The binder covers a largely hydrophobic surface of Streptomyces dihydropteroate synthase, formed by several helices and nearby loops and dotted with charged side chains. It is a 65-residue minibinder that lays two helices across this surface. All structures and outcomes here are model-based predictions, untested by experiment.

Target sequence: MISLTDLVDLARRFESDLSLPVDLLRVGNRKIDVDATPAIMGCVNLSQDSKYRESIATSTGSAIRKGCILAAQGADIVDIGAESSNPRTVQVTAREQISALVPVVKELAEQGISVSIETYEPAVARSCLEAGALLLNYSGGLASDGDIFRIVADHQATIILCHVEGENSRDVSAKGVDEDPIPEMLEYFNRRVEHARSMGVDRIVIDPGIGFSHEGSVSANVRIHYQARTLLNTFRLRRIGLPICHALPHAFSLFEDEFRSAEGFFTVLAHLGGTGIYRTHEVPRIRAILAALQALDPQTLRSGQDRVDRPVNSF

Starting binder sequence: SNMSDEDKKLKKFILDAILIALQAGLEVFNENWPPGDESGEVKFIKRELRSLISEAQRMLARLDS

Structure prediction before any mutation:
């Protein structure tokens, strides 16, 4: 169980990491200081295999409408995927993904919406960046890195590098419960960021991949504790010097049909752990929670004047 | 519900933590922007916080019943 004593011990052990600077989030011509103003990434899923039904779009027209709504609700980025990351679901070919994604990307980009594409397929990435996507939410393993990094560099796009579990997606149950996950993640990201930079990629976000990790390989409670622990320890990844993104967990085994409330709890943990970019299915709710957490900042409360003028970014 | 006693305790802990944070945030907003002194954005934030508070309270009530 997470306790106040555990939080104090964590902060004391790694105090020097808490204040380490991270780069600005660069998306097209926008620059966002995520420590001052957390960024929100809304989700649109073209796959009907998602457990989060409100993010599912059944047509090109409905996907465009959902993306526009998310942007109007305050999402800084609209993330779109056409294939579930769950290996138990039906695979979608690169050609099928392109056919589904490109019309949506083109329309949203034409409206000035910053679009992220969730893929590991080089052909999908190329076609969507050509259509006007600004970010690649890259969940692939090392085999695709060369092609993906070349494509991203050629388009001057932003890449989100997701931690893919070691060599075996089932390995974390033996290590994650009793072992500190951060040292392995630091090595992983140092290697991949260096590779990306060597190929001319200069707009990089890192993501610990807690939304993809270990589904079906460990008990739900073990997985939830791993996600919570990783969220709280996120600030230790500031040693990489890059903005940090998390997909907010849903804890479906606990919340079932009430899963919309779970993101609120994990947002608090993510905030305490220093998350800069929040990938959420509940944009208005997470925006309001982040505004509330910012209003609780001791510096904001003490200064008074800043509270009146800046409770959220969009005054 | 098929939820174990340990799962109920975990869910209750999560909901209690959410509720405390949201109620504190809403109180700060009410102190700084009382009714009659609210922008459209402040009204939006308060409405979302009240909705989330109500949802957490309903879920807590179902766990206790």
């Amino acid at each position: 169980m997470i306790s106040l004593t555990d939080l104090v011990d964590l902060a004391r052990r790694f105090e020097s990491d808490l204040s380490l600077p991270v780069d600005l989030l660069r998306v097209g011509n926008r620059k966002i200081d995520v420590d001052a103003t957390p960024a929100i990434m809304g989700c649109v899923n073209l796959s009907q295999d998602s457990k989060y039904r409100e993010s599912i779009a059944t047509s090109t027209g409905s996907a465009i409408r959902k993306g526009c709504i998310l942007a109007a609700q305050g999402a800084d980025i609209v993330d779109i995927g056409a294939e579930s990351s769950n290996p138990r679901t039906v695979q979608v070919t690169a050609r099928e993904q392109i056919s589904a994604l490109v019309p949506v990307v083109k329309e949203l980009a034409e409206q000035g919406i910053s679009v992220s594409i969730e893929t590991y397929e080089p052909a999908v990435a190329r076609s969507c960046l050509e259509a006007g996507a600004l970010l690649l939410n890259y969940s692939g393993g090392l085999a695709s890195d060369g092609d993906i990094f070349r494509i991203v560099a050629d388009h001057q796009a932003t890449i989100i590098l997701c931690h893919v579990e070691g060599e075996n997606s089932r390995d974390v149950s033996a290590k994650g419960v009793d072992e500190d996950p951060i040292p392995e993640m630091l090595e992983y990201f140092n290697r991949r960021v260096e590779h990306a930079r060597s190929m001319g990629v200069d707009r990089i976000v890192i993501d610990p991949g807690i939304g993809f990790s270990h589904e079906g390989s460990v008990s739900a409670n073990v997985r939830i504790h791993y996600q919570a622990r990783t969220l709280l320890n996120t600030f230790r990844l500031r040693r990489i010097g890059l903005p940090i993104c998390h997909a907010l967990p849903h804890a479906f085994s606990l919340f079932e049909d009430e899963f919309r409330s779970a993101e609120g709890f994990f947002t608090v943990l993510a905030h305490l752990g220093g998350t800069g970019i929040y990938r959420t299915h509940e944009v208005p709710r997470i925006r309001a929670i982040l505004a509330a957490l910012q209003a609780l900042d001791p510096q904001t409360l003490r200064s008074g004047q800043d509270r009146v003028d800046r409770p959220v970014n969009s005054f | 519900s098929n939820m174990s006693d340990e799962d109920k305790k975990l869910k209750k802990f999560i909901l209690d933590a959410i509720l405390i944070a949201l109620q504190a945030g809403l109180e700060v907003f009410n102190e700084n922007w009382p009714p009659g002194d609210e922008s459209g954005e402040v009204k939006f934030i308060k409405r979302e916080l009240r909705s989330l508070i109500s949802e957490a309270q309903r879920m807590l009530a179902r766990l206790d019943s």

Each round alters the template, meaning the best design so far, and is judged against it. All substitutions are in the binder.

## Round 1: L22F

Is L22F predicted to favour binding or disfavour it?

It favours it strongly. In helix 1, L22 touches only target I289, whereas F22 also reaches G264 and V268. In this template, the larger ring probably fills the hydrophobic patch better. L22F is carried forward.

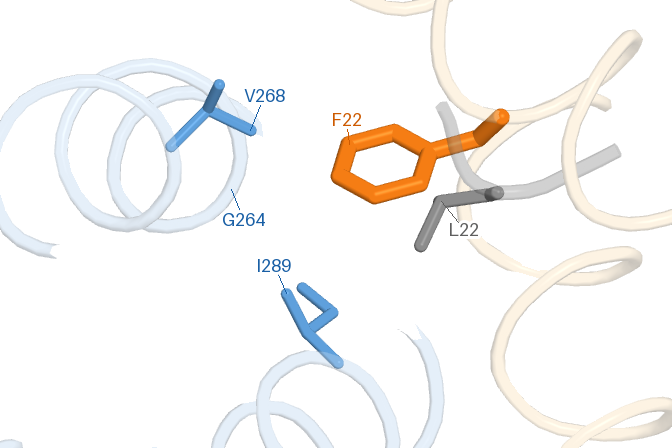
L22F beside target G264, V268 and I289, with the old side chain gray, the new one orange and target residues blue. The close-ups each come from a single predicted structure, whose polar contacts are dashed; a bond that most other predictions lack is treated as absent in the text.

## Round 2: K11I

Is K11I expected to make this binder stickier to the target?

No, far less sticky. K11, in helix 1, lies against target L254 and F255 and hydrogen-bonds to the L254 backbone. An isoleucine side chain cannot make that bond, which may be why the variant cannot be placed reliably on the target. The template keeps K11.

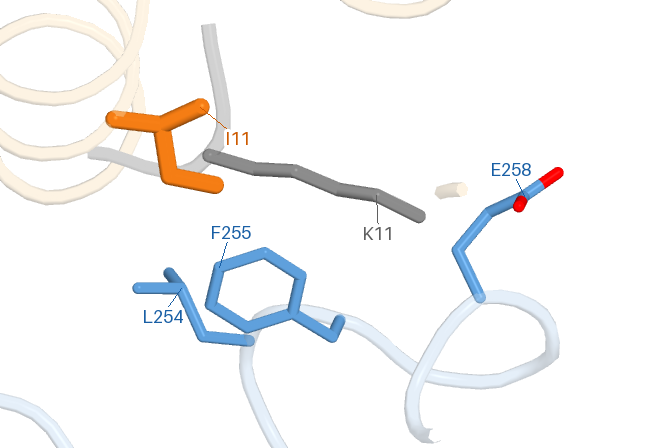
K11I with target L254, F255 and E258.

## Round 3: D37Q

Does D37Q raise, lower or preserve predicted binding?

It preserves it. Neither side chain at this loop position touches the target consistently, so removing the charge probably matters little. The template is unchanged.

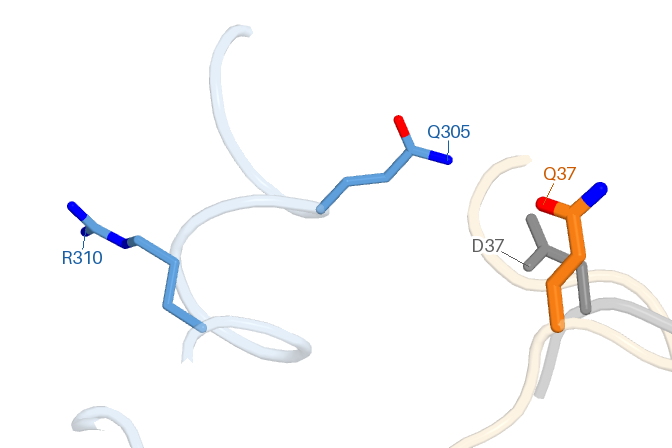
D37Q with target Q305 and R310.

## Round 4: F13I and I45E

Does the variant with F13I and I45E hold the target more tightly in the model?

Seemingly not; its grip loosens greatly. F13, in helix 1, meets target M1 and F265, while I45, in helix 2, rests on target A288 and A291. The variant has no dependable binding arrangement. Losing the ring, putting a charge against two alanines, or both could be responsible. Neither substitution is kept.

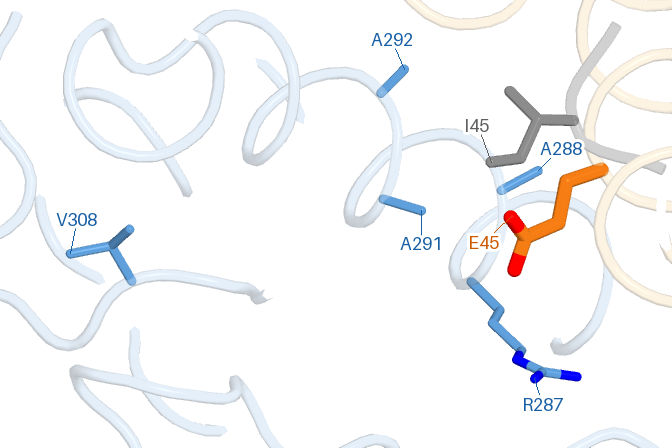
I45E near target R287, A288, A291 and A292.

## Round 5: A17I and F44D

Do A17I and F44D together favour or disfavour modelled binding?

They favour it. In helix 1, I17 keeps alanine's contact with target F265 and adds V268. In helix 2, D44 gives up the ring's contacts with target P284, R287 and A288. Extra hydrophobic packing at 17 may outweigh that loss, but neither substitution is tested alone. Both join the template.

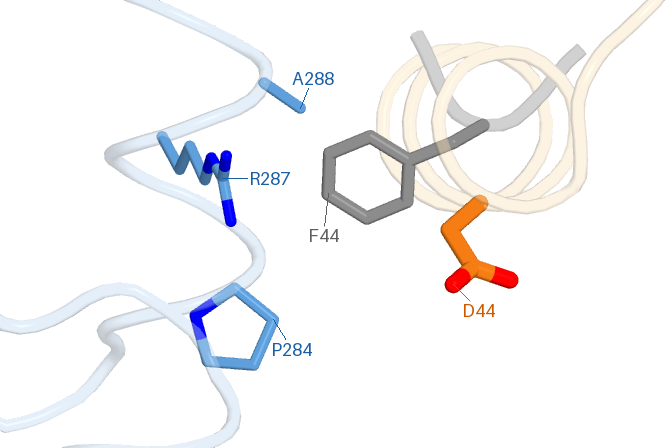
F44D with target P284, R287 and A288.

## Round 6: E48W

Does E48W make the binder stickier, as computed?

No, much less sticky. E48, in helix 2, contacts target P284, R285 and A288 and forms a salt bridge with R285. Tryptophan touches the same residues without the bridge, and binder F13 loses target M1 and F265. The rigid, bulky ring may disturb how the binder sits. E48 stays.

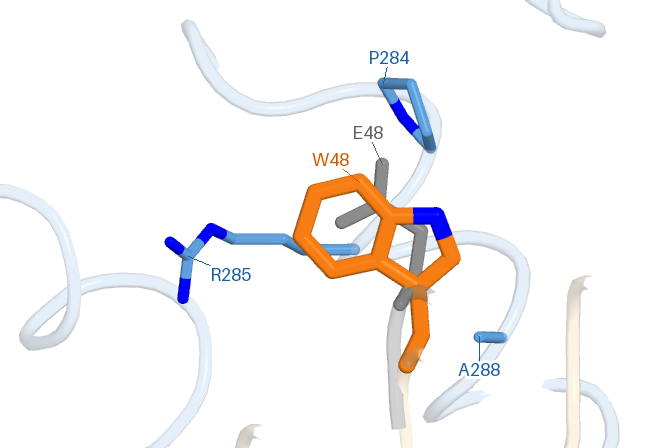
E48W beside target P284, R285 and A288.

## Round 7: L10N and L49F

Do L10N and L49F raise, lower or preserve expected binding?

They lower it sharply. L10, in helix 1, sits against target H225 and L254, and L49, in helix 2, against target A288 and A292. No trustworthy placement emerges for the variant. Polar asparagine may weaken one patch, or phenylalanine may crowd the other. Both are discarded.

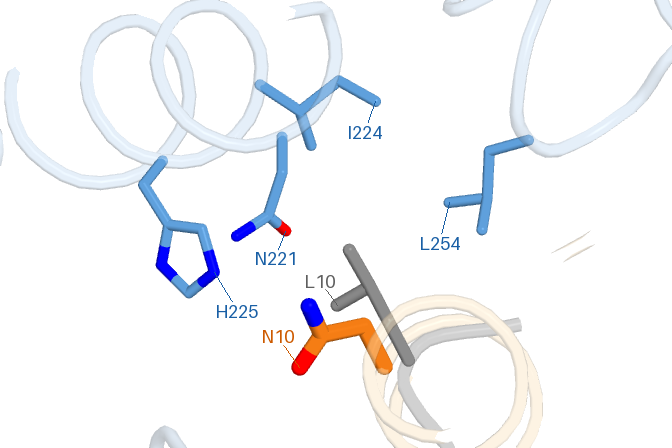
L10N among target N221, I224, H225 and L254.

## Round 8: I18S

Is the I18S variant predicted to hold on more tightly?

Seemingly yes. Both side chains touch target F265 from helix 1, but the binder shifts. Its D7 gains a hydrogen bond to target H225, and its F13 leaves target M1 and F265 and meets S3. The smaller serine may let the helix settle more favourably. I18S enters the template.

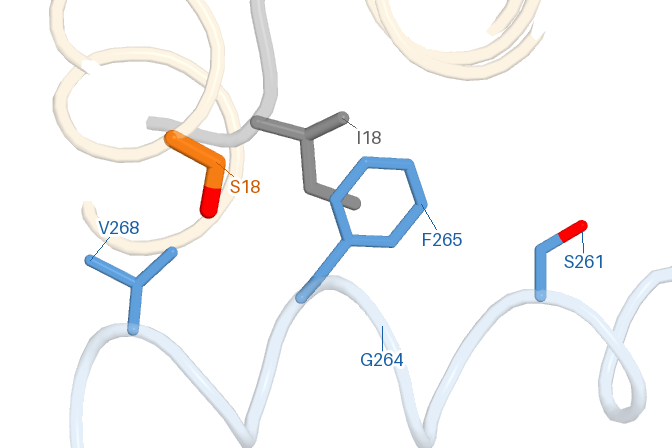
I18S with target S261, G264, F265 and V268.

## Round 9: I14L and E48R

Do I14L and E48R favour or disfavour computed binding?

Neither, it seems. In helix 1, L14 retains isoleucine's contacts with target F265, F266 and L269 and adds F255. R48 still touches target P284 and A288 but loses R285, salt bridge included. Unless L14 compensates, that bridge is dispensable, suggesting that bulk is the trouble with E48W. The template stands.

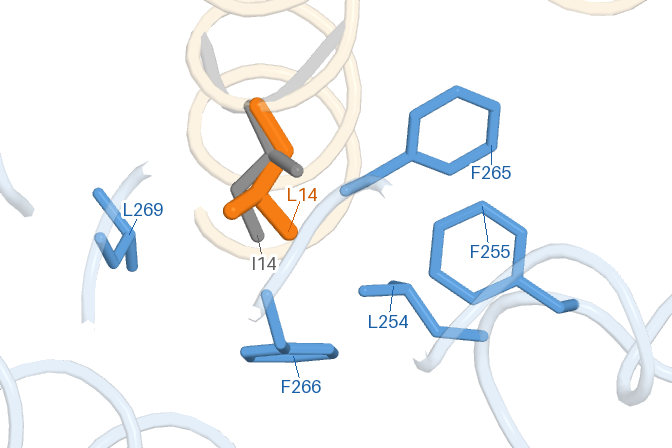
I14L among target L254, F255, F265, F266 and L269.

## Round 10: A56F

Does A56F make the modelled binder stickier?

No, less sticky. Alanine and phenylalanine both meet target F265 from helix 2. With the ring present, however, binder S18 loses target F265, binder I14 loses target F266, and binder D7 loses its hydrogen bond to target H225. Crowding that displaces helix 1 is a plausible cause. A56 is retained.

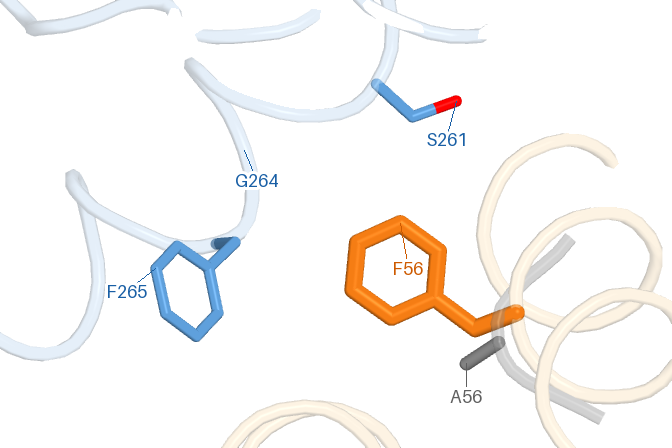
A56F beside target S261, G264 and F265.

## Round 11: F22L

Is F22L predicted to raise, lower or preserve binding?

It preserves it. Leucine keeps target V268 and I289 but loses F265, while binder L52 picks up target G264 and F265. That compensation may explain why the ring matters less here than in round 1. F22 remains in the template.

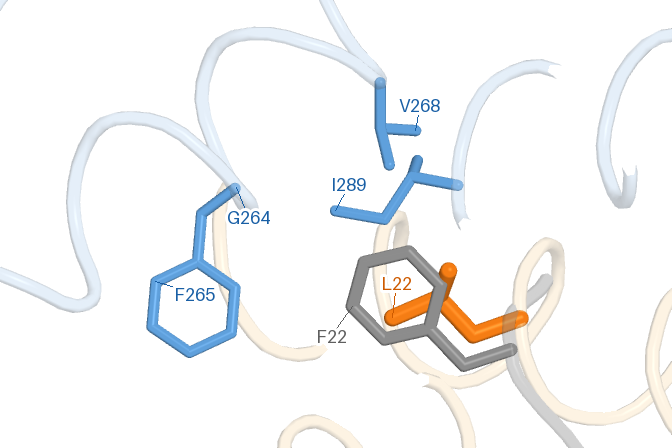
F22L with target G264, F265, V268 and I289.

## Round 12: F29Y

Is the F29Y variant expected to hold the target more tightly?

Seemingly not; its grip stays similar. F29, in helix 1, touches target A291 and F315, whereas tyrosine touches A291 and A295. One nonpolar contact apparently replaces another, and the substitution is not adopted.

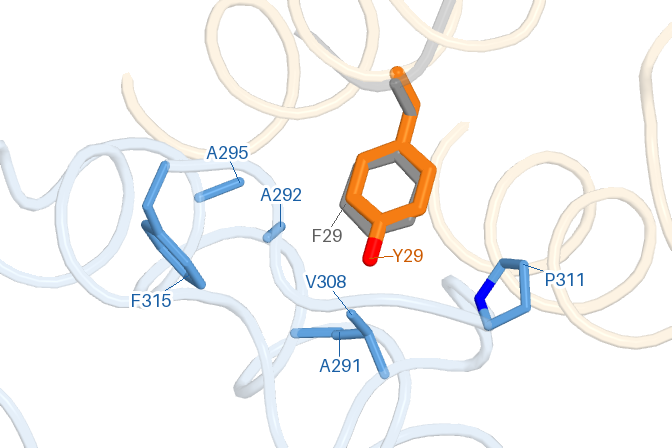
F29Y near target A291, A292, A295 and F315.

## Round 13: F29L and W33Y

Do F29L and W33Y favour or disfavour predicted binding?

Neither, apparently. L29 trades target A291 and F315 for A295. In the binder's loop, Y33 stays against target F315 but lacks tryptophan's V312 contact and hydrogen bond to the F315 backbone. New packing elsewhere, such as binder I45 on target A291, may offset this. The template does not change.

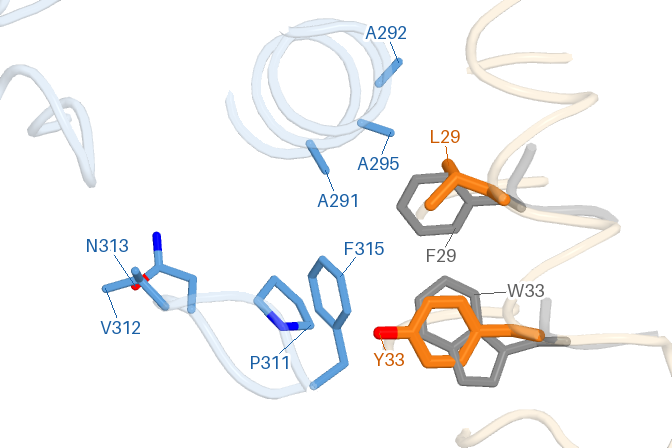
F29L and W33Y with target A291, A295, V312 and F315.

## Round 14: L52K

Does L52K make the binder stickier in the model?

No, far less sticky. L52, in helix 2, nestles against target R285 and I289, while the lysine variant finds no convincing fit. A positive charge probably suits neither the like-charged arginine nor the hydrophobic isoleucine. L52 is kept.

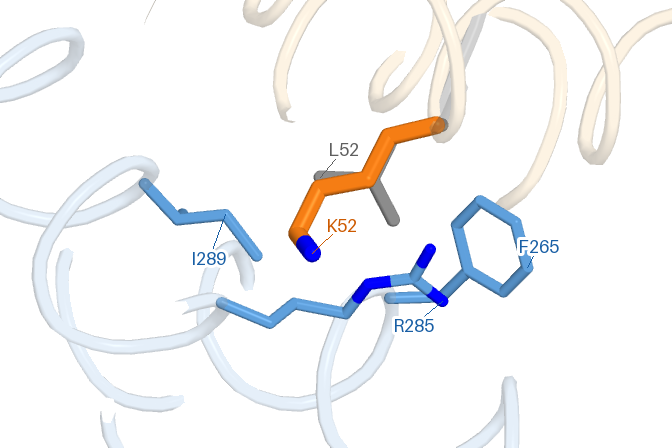
L52K, overlaid on the template's pose, with target F265, R285 and I289.

## Round 15: L10F and A24S

Do L10F and A24S raise, lower or preserve computed binding?

They preserve it. F10 keeps leucine's contacts with target I224, H225 and L254 and adds I2, A228 and F266. Further along helix 1, S24 touches target L296 as alanine does. The contacts do not explain why the broader packing brings no gain. Neither substitution is carried forward.

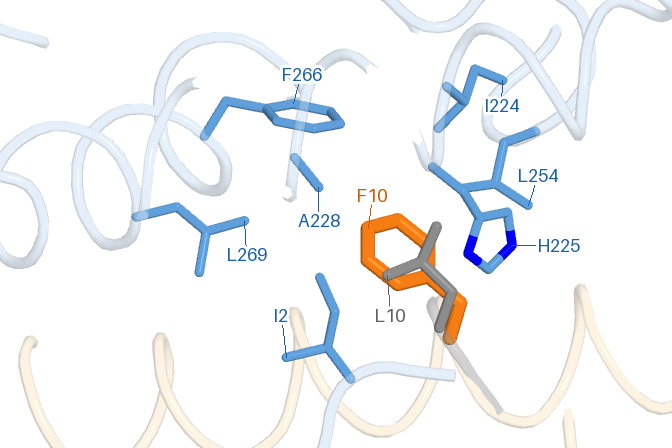
L10F among target I2, I224, H225, A228, L254 and F266.

## Round 16: K9V

Is the K9V variant predicted to hold on more tightly?

Seemingly not; its grip is much the same. Lysine and valine both touch target M1 from helix 1, so the charge appears unimportant. The template keeps K9.

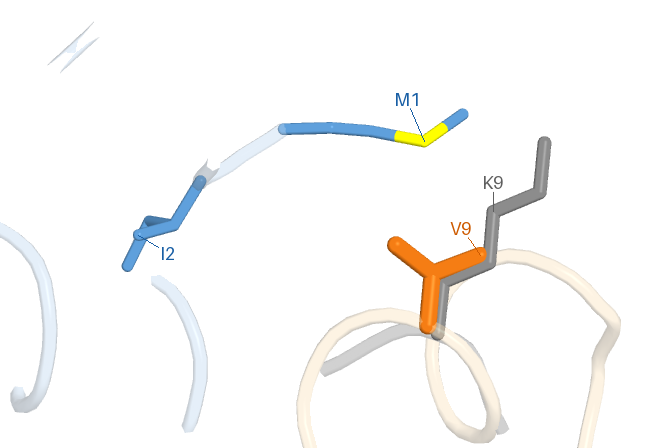
K9V beside target M1 and I2.

## The overall best design

The round 8 template, carrying A17I, I18S, L22F and F44D, is the best design and is predicted to bind far better than the start.

Its sequence: SNMSDEDKKLKKFILDISLIAFQAGLEVFNENWPPGDESGEVKDIKRELRSLISEAQRMLARLDS

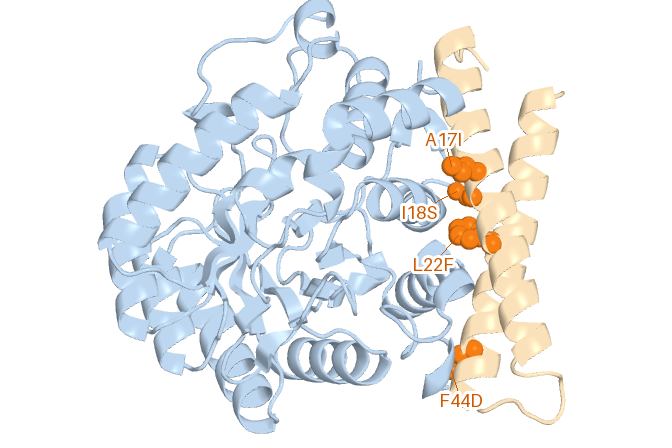
The whole final complex, with the target pale blue, the binder pale orange and the side chains that differ from the start as orange spheres.

## What this target wants

The predictions favour hydrophobic side chains along the target surface from L254 and F265 to I289 and A292, supplied by binder positions 10, 14, 22, 45, 49 and 52. Leucine or phenylalanine serves at 10, and isoleucine or leucine at 14. Phenylalanine at 22 helps greatly at first, though leucine matches it in the later template. Beside target F265, small residues are favoured at 18 (serine) and 56 (alanine). Lysine at 11, which bonds to the target backbone, is worth keeping, as is the pair I17 and D44.

Position 48 accepts glutamate or, alongside I14L, arginine, both flexible and polar. Positions 9, 24, 29, 33 and 37 tolerate the substitutions tried.

The predictions disfavour isoleucine at 11, bulky rings at 48 or 56, and lysine at 52. They also disfavour F13I with I45E and L10N with L49F. Each of those pairs puts a polar group on a largely nonpolar patch, although the blame cannot be assigned to a single substitution.